The target is ribosomal RNA large subunit methyltransferase H from Alphaproteobacteria.

Target sequence: MKLTVVAVGRGMDPAIAHLTKDYLGRLQRMVPAELVEVADERRLPGQSGRKAEGMAREAKRITGKLPDGAMVVPLDSQGTALSSLALSQRLGKLMEQGVREIAFIIGGPDGLDPPLLLNRPWTFSLGPMTYPHMLVRVLLLEQLYRGMSILKGLPYHR

Starting binder sequence: GLRQAQKDTADAVRNYFLAKKAGDKAAAKRGRKDFQDAFPDLMDAVRAATPKEREKVLKKLLKLLRALGGLKDLNDPEAIRDLYDAIDDLS

Predicted complex (target, then binder):
Amino acid sequence: MKLTVVAVGRGMDPAIAHLTKDYLGRLQRMVPAELVEVADERRLPGQSGRKAEGMAREAKRITGKLPDGAMVVPLDSQGTALSSLALSQRLGKLMEQGVREIAFIIGGPDGLDPPLLLNRPWTFSLGPMTYPHMLVRVLLLEQLYRGMSILKGLPYHR
Amino acid sequence: GLRQAQKDTADAVRNYFLAKKAGDKAAAKRGRKDFQDAFPDLMDAVRAATPKEREKVLKKLLKLLRALGGLKDLNDPEAIRDLYDAIDDLS
């Protein structure tokens, strides 16, 4: 089973970028995994307006990077929050069911375009806080690494 | 400074959790806002820190956010303990 993360935005804080690379590398030692970054929509402070159009354009970029036939899992604050054990059990069950690829999608600062959330068997929440979107990918990769470590019985999760 | 930003962030999460336990929706909303307000200051302080201290603080923050993300299962005493440990580690 391959794990793909499609995330809006780049040009991240160097410390966040370092952790992103570290956890992605750790995850890649356990399972096929990649991070795909797509361009965000630039917005100026005080410019109201076309959030929905910007989000829709970001959604088209995300959709263009999705693997064919992948199970798409949006990250959204209204999604299902999972403990590390529950995440591990879900990943294990999806592997047993023959799911070949999972694509986690992370929106930009304005969130994911609503149509991307429709009819998804799983929408994932990383917790109750509004996180800066650049931090979300680090937290997700750490959670995926932790979940896979539990699934494979490796000494990481405490 | 970095220590104050860590404390402010940890306090926001602690106050959010206590509000959730008490069923106090207004206080929980304030806790989320306090976290949103404290985080830019934490990131500014992290960027100004040494590489070693920066990594240490970010790992503590990730531990805290992971513990908080698992909190929807409030019937698990280990999850609650993990949250308090992570709050104390960051603060």

All structures and binding outcomes described here are computed predictions, not measurements.

## Variant 1: Lys72

Q: What is the expected binding outcome of p.Lys72Tyr in the starting binder, our initial working design?

A: Probably unchanged binding. Lys72, in a binder loop, rests against target Ala81, whereas tyrosine lies against Leu82 and Ser83. Binder Glu55 and Lys59 also pick up target Leu19. The ring seems to trade one patch of target loop for another with no net benefit, and the replacement is not kept.

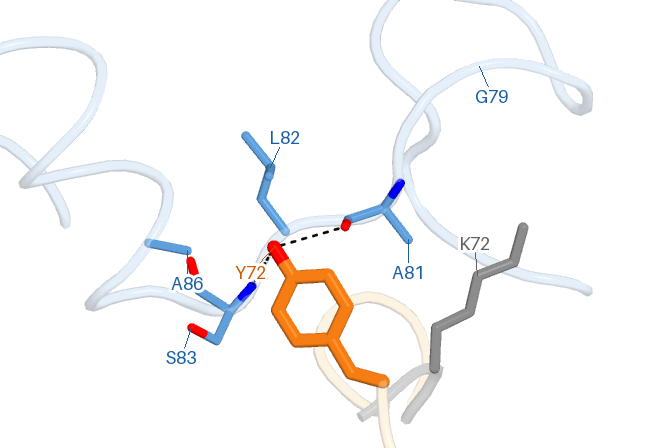
Binder p.Lys72Tyr near target Ala81, Leu82 and Ser83, with the old side chain gray, the new one orange and target residues blue. Dashes in these pictures mark polar contacts in a single prediction; the text counts only contacts that most of the models share.

## Variant 2: Tyr16

Q: Does p.Tyr16Pro weaken or strengthen the binder's predicted grip on the target?

A: It weakens it greatly. Tyr16, in the binder's first helix, lies against Pro128 and Met129 of a target loop. With proline, no reliable bound arrangement emerges. Proline removes the aromatic ring and lacks the backbone NH that a helix needs, so either lost packing or a distorted helix could be responsible. Tyr16 stays.

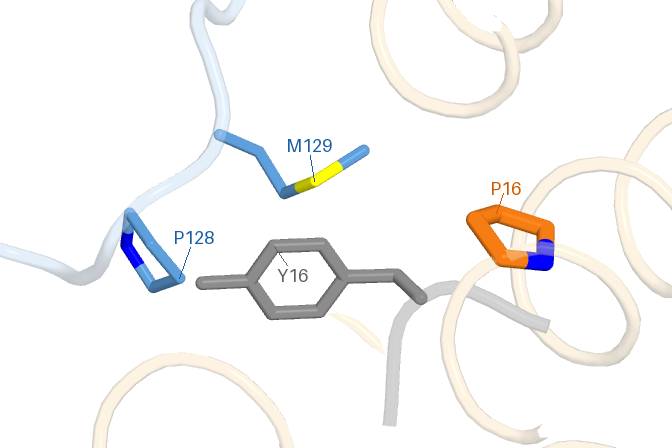
Binder p.Tyr16Pro beside target Pro128 and Met129.

## Variant 3: Arg66

Q: Compared with the working design, does the p.Arg66Lys version have improved predicted binding?

A: No, it declines. Arg66, in the binder's third helix, forms a salt bridge with target Glu142 and touches Gln143 and Arg146. Lysine keeps the bridge and the potentially repulsive closeness to Arg146, but no longer packs against Gln143 or Arg146. Binder Leu65 also loses target Leu139, while Lys59 gains Leu19. Arginine's broad, flat tip apparently offers more than charge alone, and it is retained.

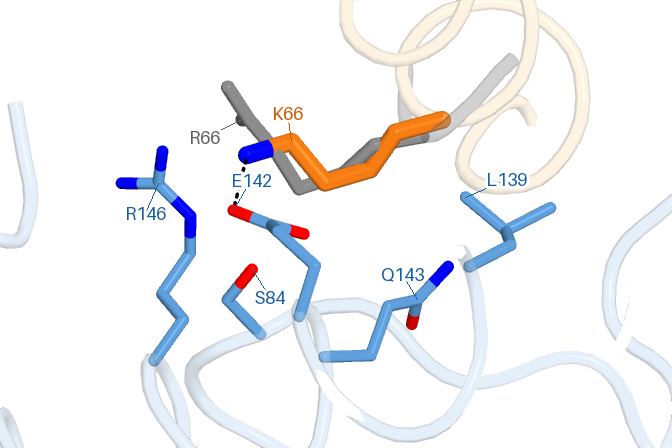
Binder p.Arg66Lys with target Glu142, Gln143 and Arg146.

## Variant 4: Leu61

Q: What binding outcome is expected from p.Leu61Met?

A: Probably little change. Leu61, in the binder's third helix, only grazes target Leu135, and methionine makes no consistent contact with the target. Exchanging similar hydrophobic side chains seems to cost little where so little contact is at stake. The working design keeps leucine.

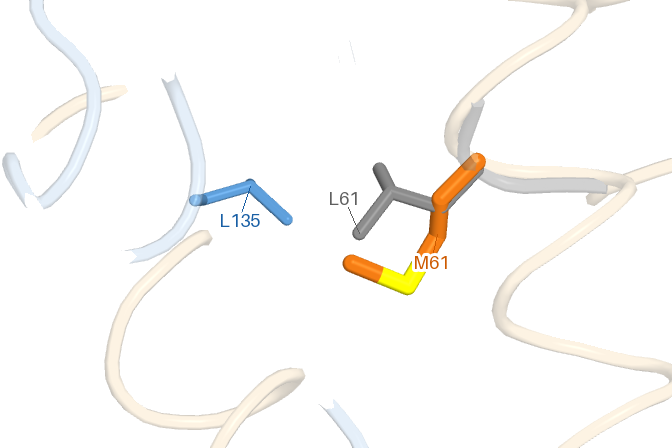
Binder p.Leu61Met near target Leu135.

## Variant 5: Leu61

Q: Is p.Leu61Arg predicted to loosen or tighten the binder's hold?

A: To loosen it severely. Leucine's light touch on target Leu135 gives way to a complex that cannot be modelled with confidence. Since methionine is tolerated, losing that touch is an unlikely explanation. More plausibly, a charge is unwelcome in hydrophobic surroundings, whether at the interface or within the binder. Arginine is rejected.

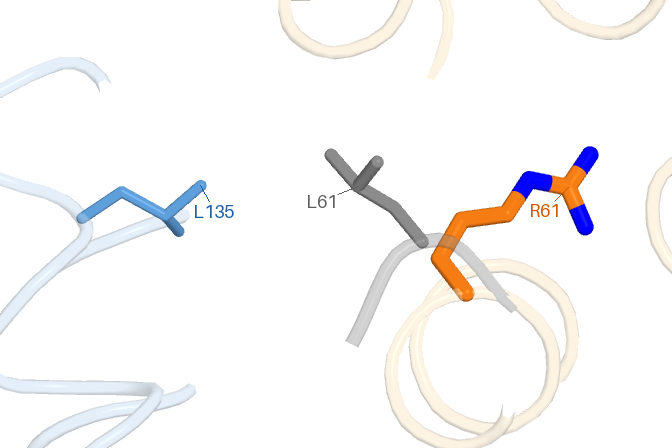
Binder p.Leu61Arg near target Leu135.

## Variant 6: Gln36

Q: Does the p.Gln36Phe version improve on the working design's predicted binding?

A: No, it falls far short. Gln36, in the binder's second helix, brushes target Thr130, and the phenylalanine variant has no dependable placement on the target. A rigid ring that cannot hydrogen bond may fit poorly beside this polar residue, though the faint original contact does not explain so large a loss. Gln36 remains.

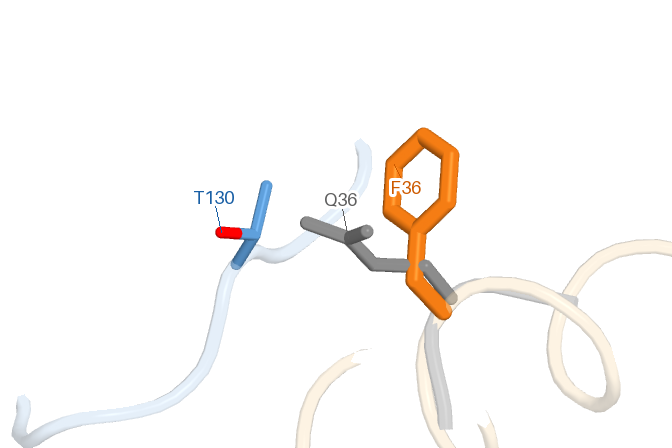
Binder p.Gln36Phe beside target Thr130.

## Variant 7: Tyr16

Q: What is the expected effect of p.Tyr16Phe on binding?

A: Probably none to speak of. Phenylalanine sits against target Pro128 and Met129 just as tyrosine does. The hydroxyl therefore looks dispensable in this design. Together with the proline result, this suggests that what matters is a ring on an intact helix. With nothing gained, tyrosine stays.

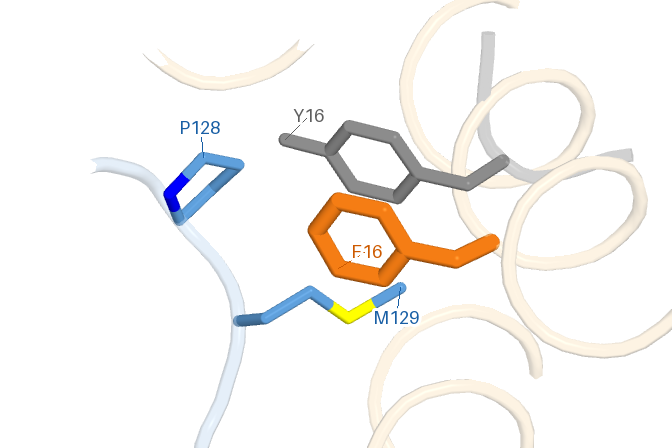
Binder p.Tyr16Phe beside target Pro128 and Met129.

## Variant 8: Gly70

Q: Does p.Gly70Lys weaken or strengthen the modelled grip?

A: It weakens it. Gly70, near the end of the binder's third helix, skims target Leu82 and Ser83. Lysine packs against Ser83, but that added contact brings no benefit. Glycine may allow a close approach to the target loop, or a backbone turn that other residues adopt less easily. It is retained.

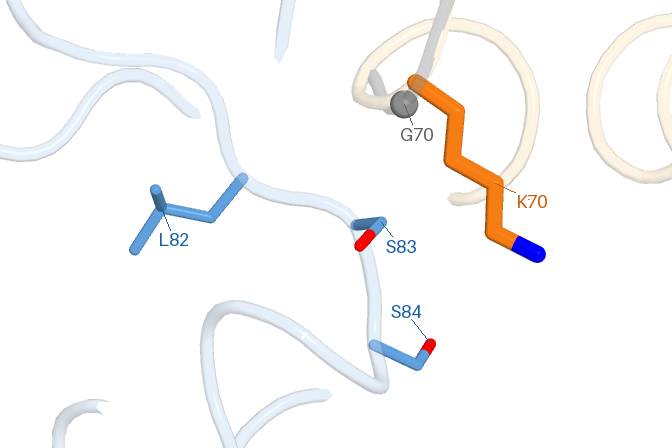
Binder p.Gly70Lys with target Leu82, Ser83 and Ser84.

## Variant 9: Leu68

Q: Set against the working design, is the p.Leu68Met version predicted to bind better?

A: No, it is predicted to bind less well. Leu68, in the binder's third helix, contacts both Pro128 and Met129 of the target, while methionine holds only Met129. Both side chains are hydrophobic, so leucine's branched shape probably accounts for the better fit. Leucine is kept.

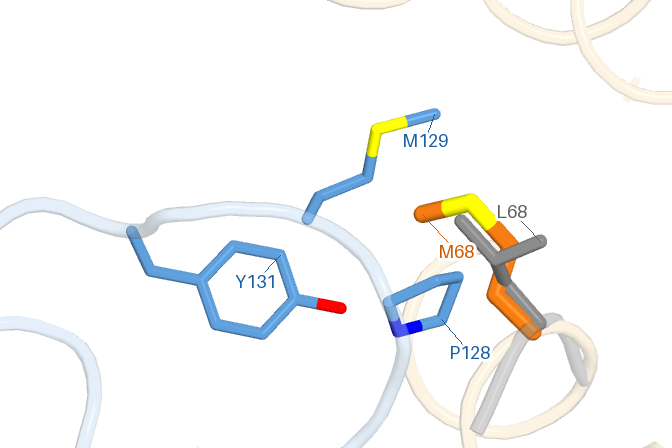
Binder p.Leu68Met with target Pro128, Met129 and Tyr131.

## Variant 10: Gly70

Q: What is the expected binding outcome of p.Gly70Leu?

A: Probably diminished binding. Like lysine, leucine replaces glycine's glancing approach to target Leu82 and Ser83 with packing against Ser83. A charged and a hydrophobic side chain both lose ground, which points to bulk or backbone freedom as the issue. Gly70 stays.

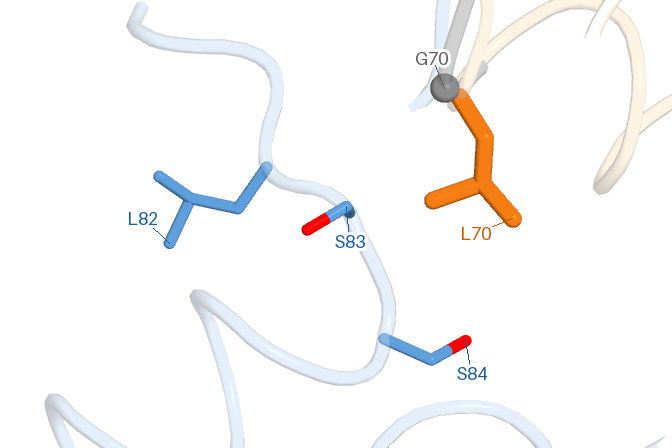
Binder p.Gly70Leu with target Leu82, Ser83 and Ser84.

## Variant 11: Leu65

Q: Would p.Leu65Trp strengthen or weaken the predicted grip?

A: It would weaken it sharply. Leu65, in the binder's third helix, nestles among target Tyr131, Leu135 and Leu139. With tryptophan, the binder's position becomes uncertain. This hydrophobic site seems well filled by leucine and probably lacks room for a double ring, so the replacement is dropped.

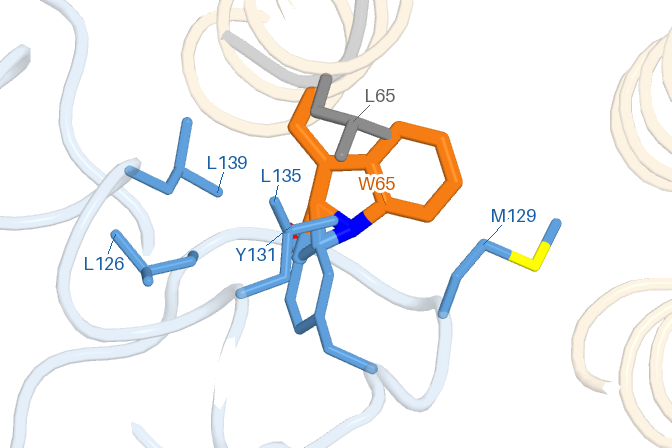
Binder p.Leu65Trp among target Tyr131, Leu135 and Leu139.

## Variant 12: Arg32

Q: Relative to the working design, does the p.Arg32Tyr version show improved predicted binding?

A: No, it declines. Arg32, in the binder's second helix, leans on target Met129. Tyrosine yields no trustworthy bound structure, so its contacts cannot be assessed. A stiff, bulky ring may be harder to accommodate beside this loop than a flexible arginine. The working design is unchanged.

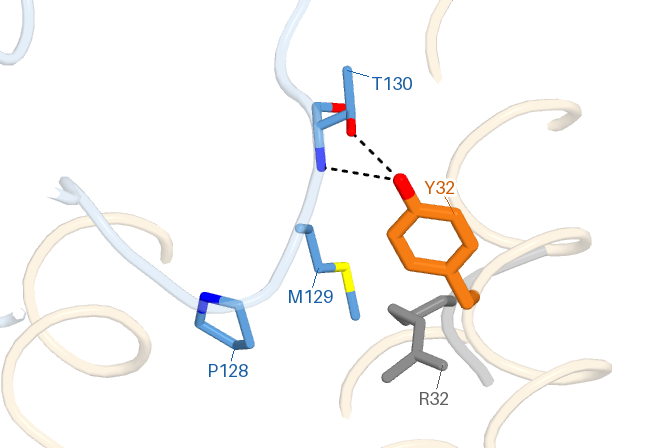
Binder p.Arg32Tyr with target Pro128, Met129 and Thr130.

## Variant 13: Arg32

Q: What binding outcome is expected from p.Arg32Asn?

A: Probably much improved binding. Where arginine only leans on target Met129, asparagine packs against Met129 and Thr130 and hydrogen bonds to both the backbone and side chain of Thr130. Binder Phe39 also gains target Met134, and Leu61 settles against Leu135. The short amide appears to match the loop's polar groups and may allow closer seating than arginine or tyrosine. This variant becomes the working design.

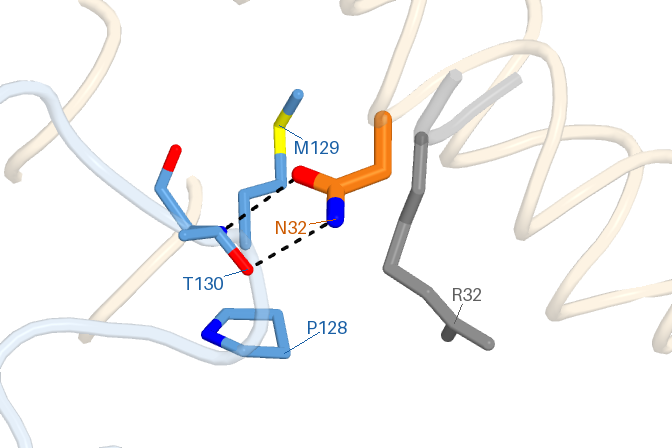
Binder p.Arg32Asn with target Pro128, Met129 and Thr130.

## Variant 14: Lys63

Q: Does p.Lys63Arg loosen or tighten the predicted hold of the working design, which now carries Asn32?

A: Neither, the hold is essentially unchanged. At this position in the binder's third helix, neither lysine nor arginine makes lasting contact with the target. The replacement also preserves the positive charge, so a neutral result is unsurprising. Lys63 remains.

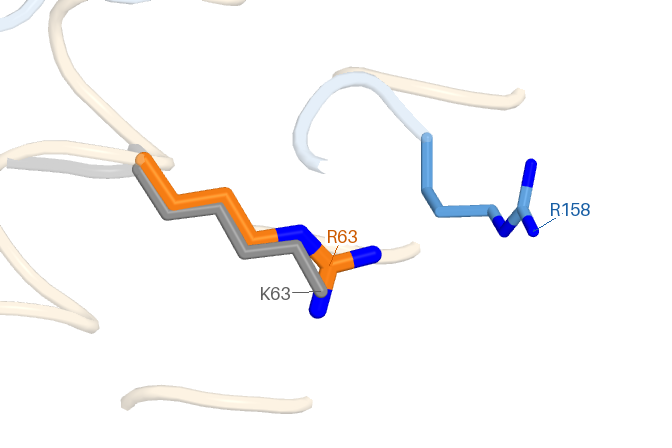
Binder p.Lys63Arg with target Arg158.

## Variant 15: Leu68

Q: Compared with the working design, is predicted binding better in the p.Leu68Tyr version?

A: No, it is far worse. Leucine spans target Pro128 and Met129, but tyrosine keeps only Pro128, the reverse of methionine's loss. Both results suggest that this position needs a shape that meets both residues, and the larger ring may also crowd the loop. Leu68 stays.

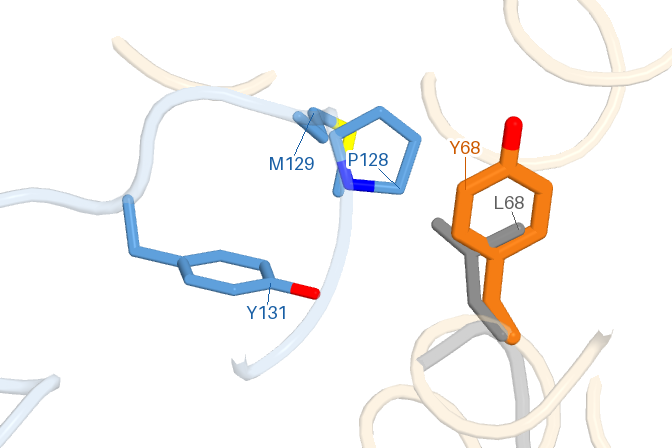
Binder p.Leu68Tyr with target Pro128, Met129 and Tyr131.

## Variant 16: Gly69

Q: What is the expected binding outcome of p.Gly69Met?

A: Probably diminished binding. Gly69, in the binder's third helix, lies lightly against target Ala81, Leu82 and Leu126 through Pro128. Methionine reaches Leu126, Leu139 and Gln143, and binder Gln36 gains a hydrogen bond to the Thr130 backbone. However, binder Tyr16 loses Pro128, Phe35 loses Tyr131, and Asn32 loses its bond to the Thr130 side chain. The added bulk seems to nudge the binder out of its fit, and glycine is kept.

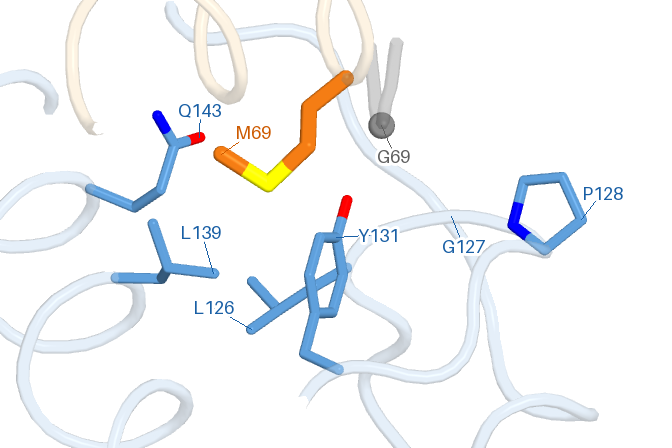
Binder p.Gly69Met with target Leu126, Pro128, Leu139 and Gln143.

## Variant 17: Lys72

Q: With Asn32 present, does p.Lys72Tyr weaken or strengthen the predicted grip?

A: It strengthens it. Lysine now scarcely reaches target Ala81, whereas tyrosine covers Ala81, Leu82 and Ser83. The binder shifts, bringing its Phe17 onto target Met129, Phe39 onto Ile16 and Met43 onto Ala15. In exchange, binder Tyr16 loses Pro128, and Asn32 gives up Met129 and its bond to the Thr130 side chain. This replacement was neutral in the starting binder, so its benefit appears to depend on Asn32. It is carried forward.

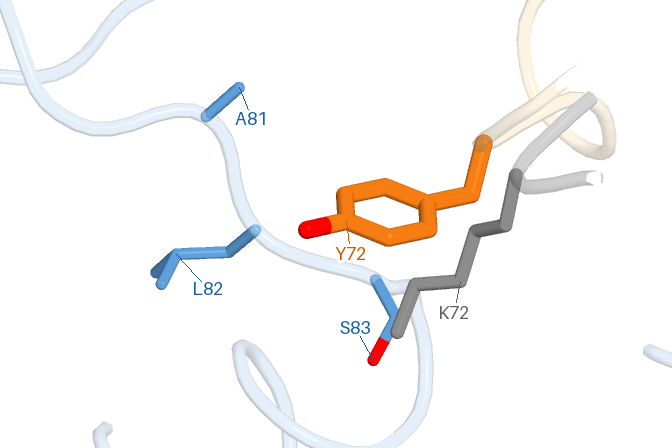
Binder p.Lys72Tyr with target Ala81, Leu82 and Ser83, the old binder superimposed on the new pose.

## What the target wants

The best design is variant 17, which carries p.Arg32Asn and p.Lys72Tyr. It is predicted to bind far better than the starting binder, with a confidently modelled interface.

Final binder sequence: GLRQAQKDTADAVRNYFLAKKAGDKAAAKRGNKDFQDAFPDLMDAVRAATPKEREKVLKKLLKLLRALGGLYDLNDPEAIRDLYDAIDDLS

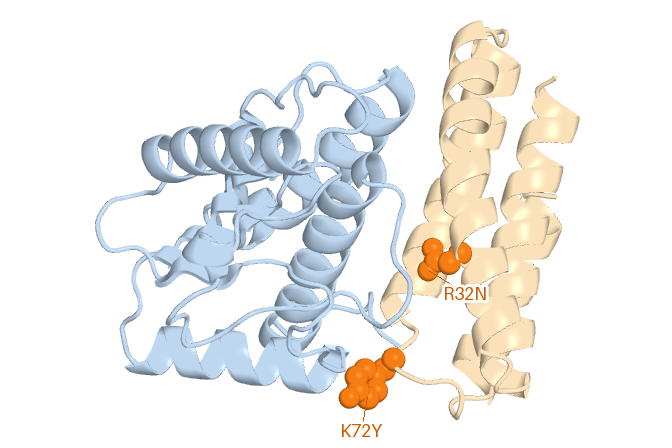
The whole final complex, with the target pale blue, the binder pale orange and the side chains that differ from the start as orange spheres.

Along the target's Pro128 to Pro132 loop, the predictions favor aromatic packing combined with well-placed polar groups. Binder Tyr16, Phe17 and Phe35 gather around Met129, and Asn32 and Gln36 hydrogen bond to the Thr130 backbone. Tyr16 now bonds to the Met129 backbone too, so its hydroxyl may matter more than it did earlier. The short amide at binder position 32 brings the largest predicted gain, and with it in place, tyrosine is favored at 72, against target Ala81 to Ser83.

The hydrophobic faces of the target's helices, including Ala15, Ile16, Leu19, Leu135 and Leu139, are met by binder Phe39, Met43, Leu58, Leu62 and Leu65, though only Leu65 has been varied. Arginine is preferred to lysine at binder position 66, where it ends up bonded to the backbone of target Tyr156. Untested salt bridges join binder Arg47 to target Asp13 and binder Asp82 to target Arg158.

The predictions also favor keeping the binder's leucine at 68, glycine at 69 and 70, and an uncharged hydrophobic side chain at 61. They argue against proline at 16 and against bulky rings at 32, 36, 65 and 68, where a close fit appears to count for more than added size.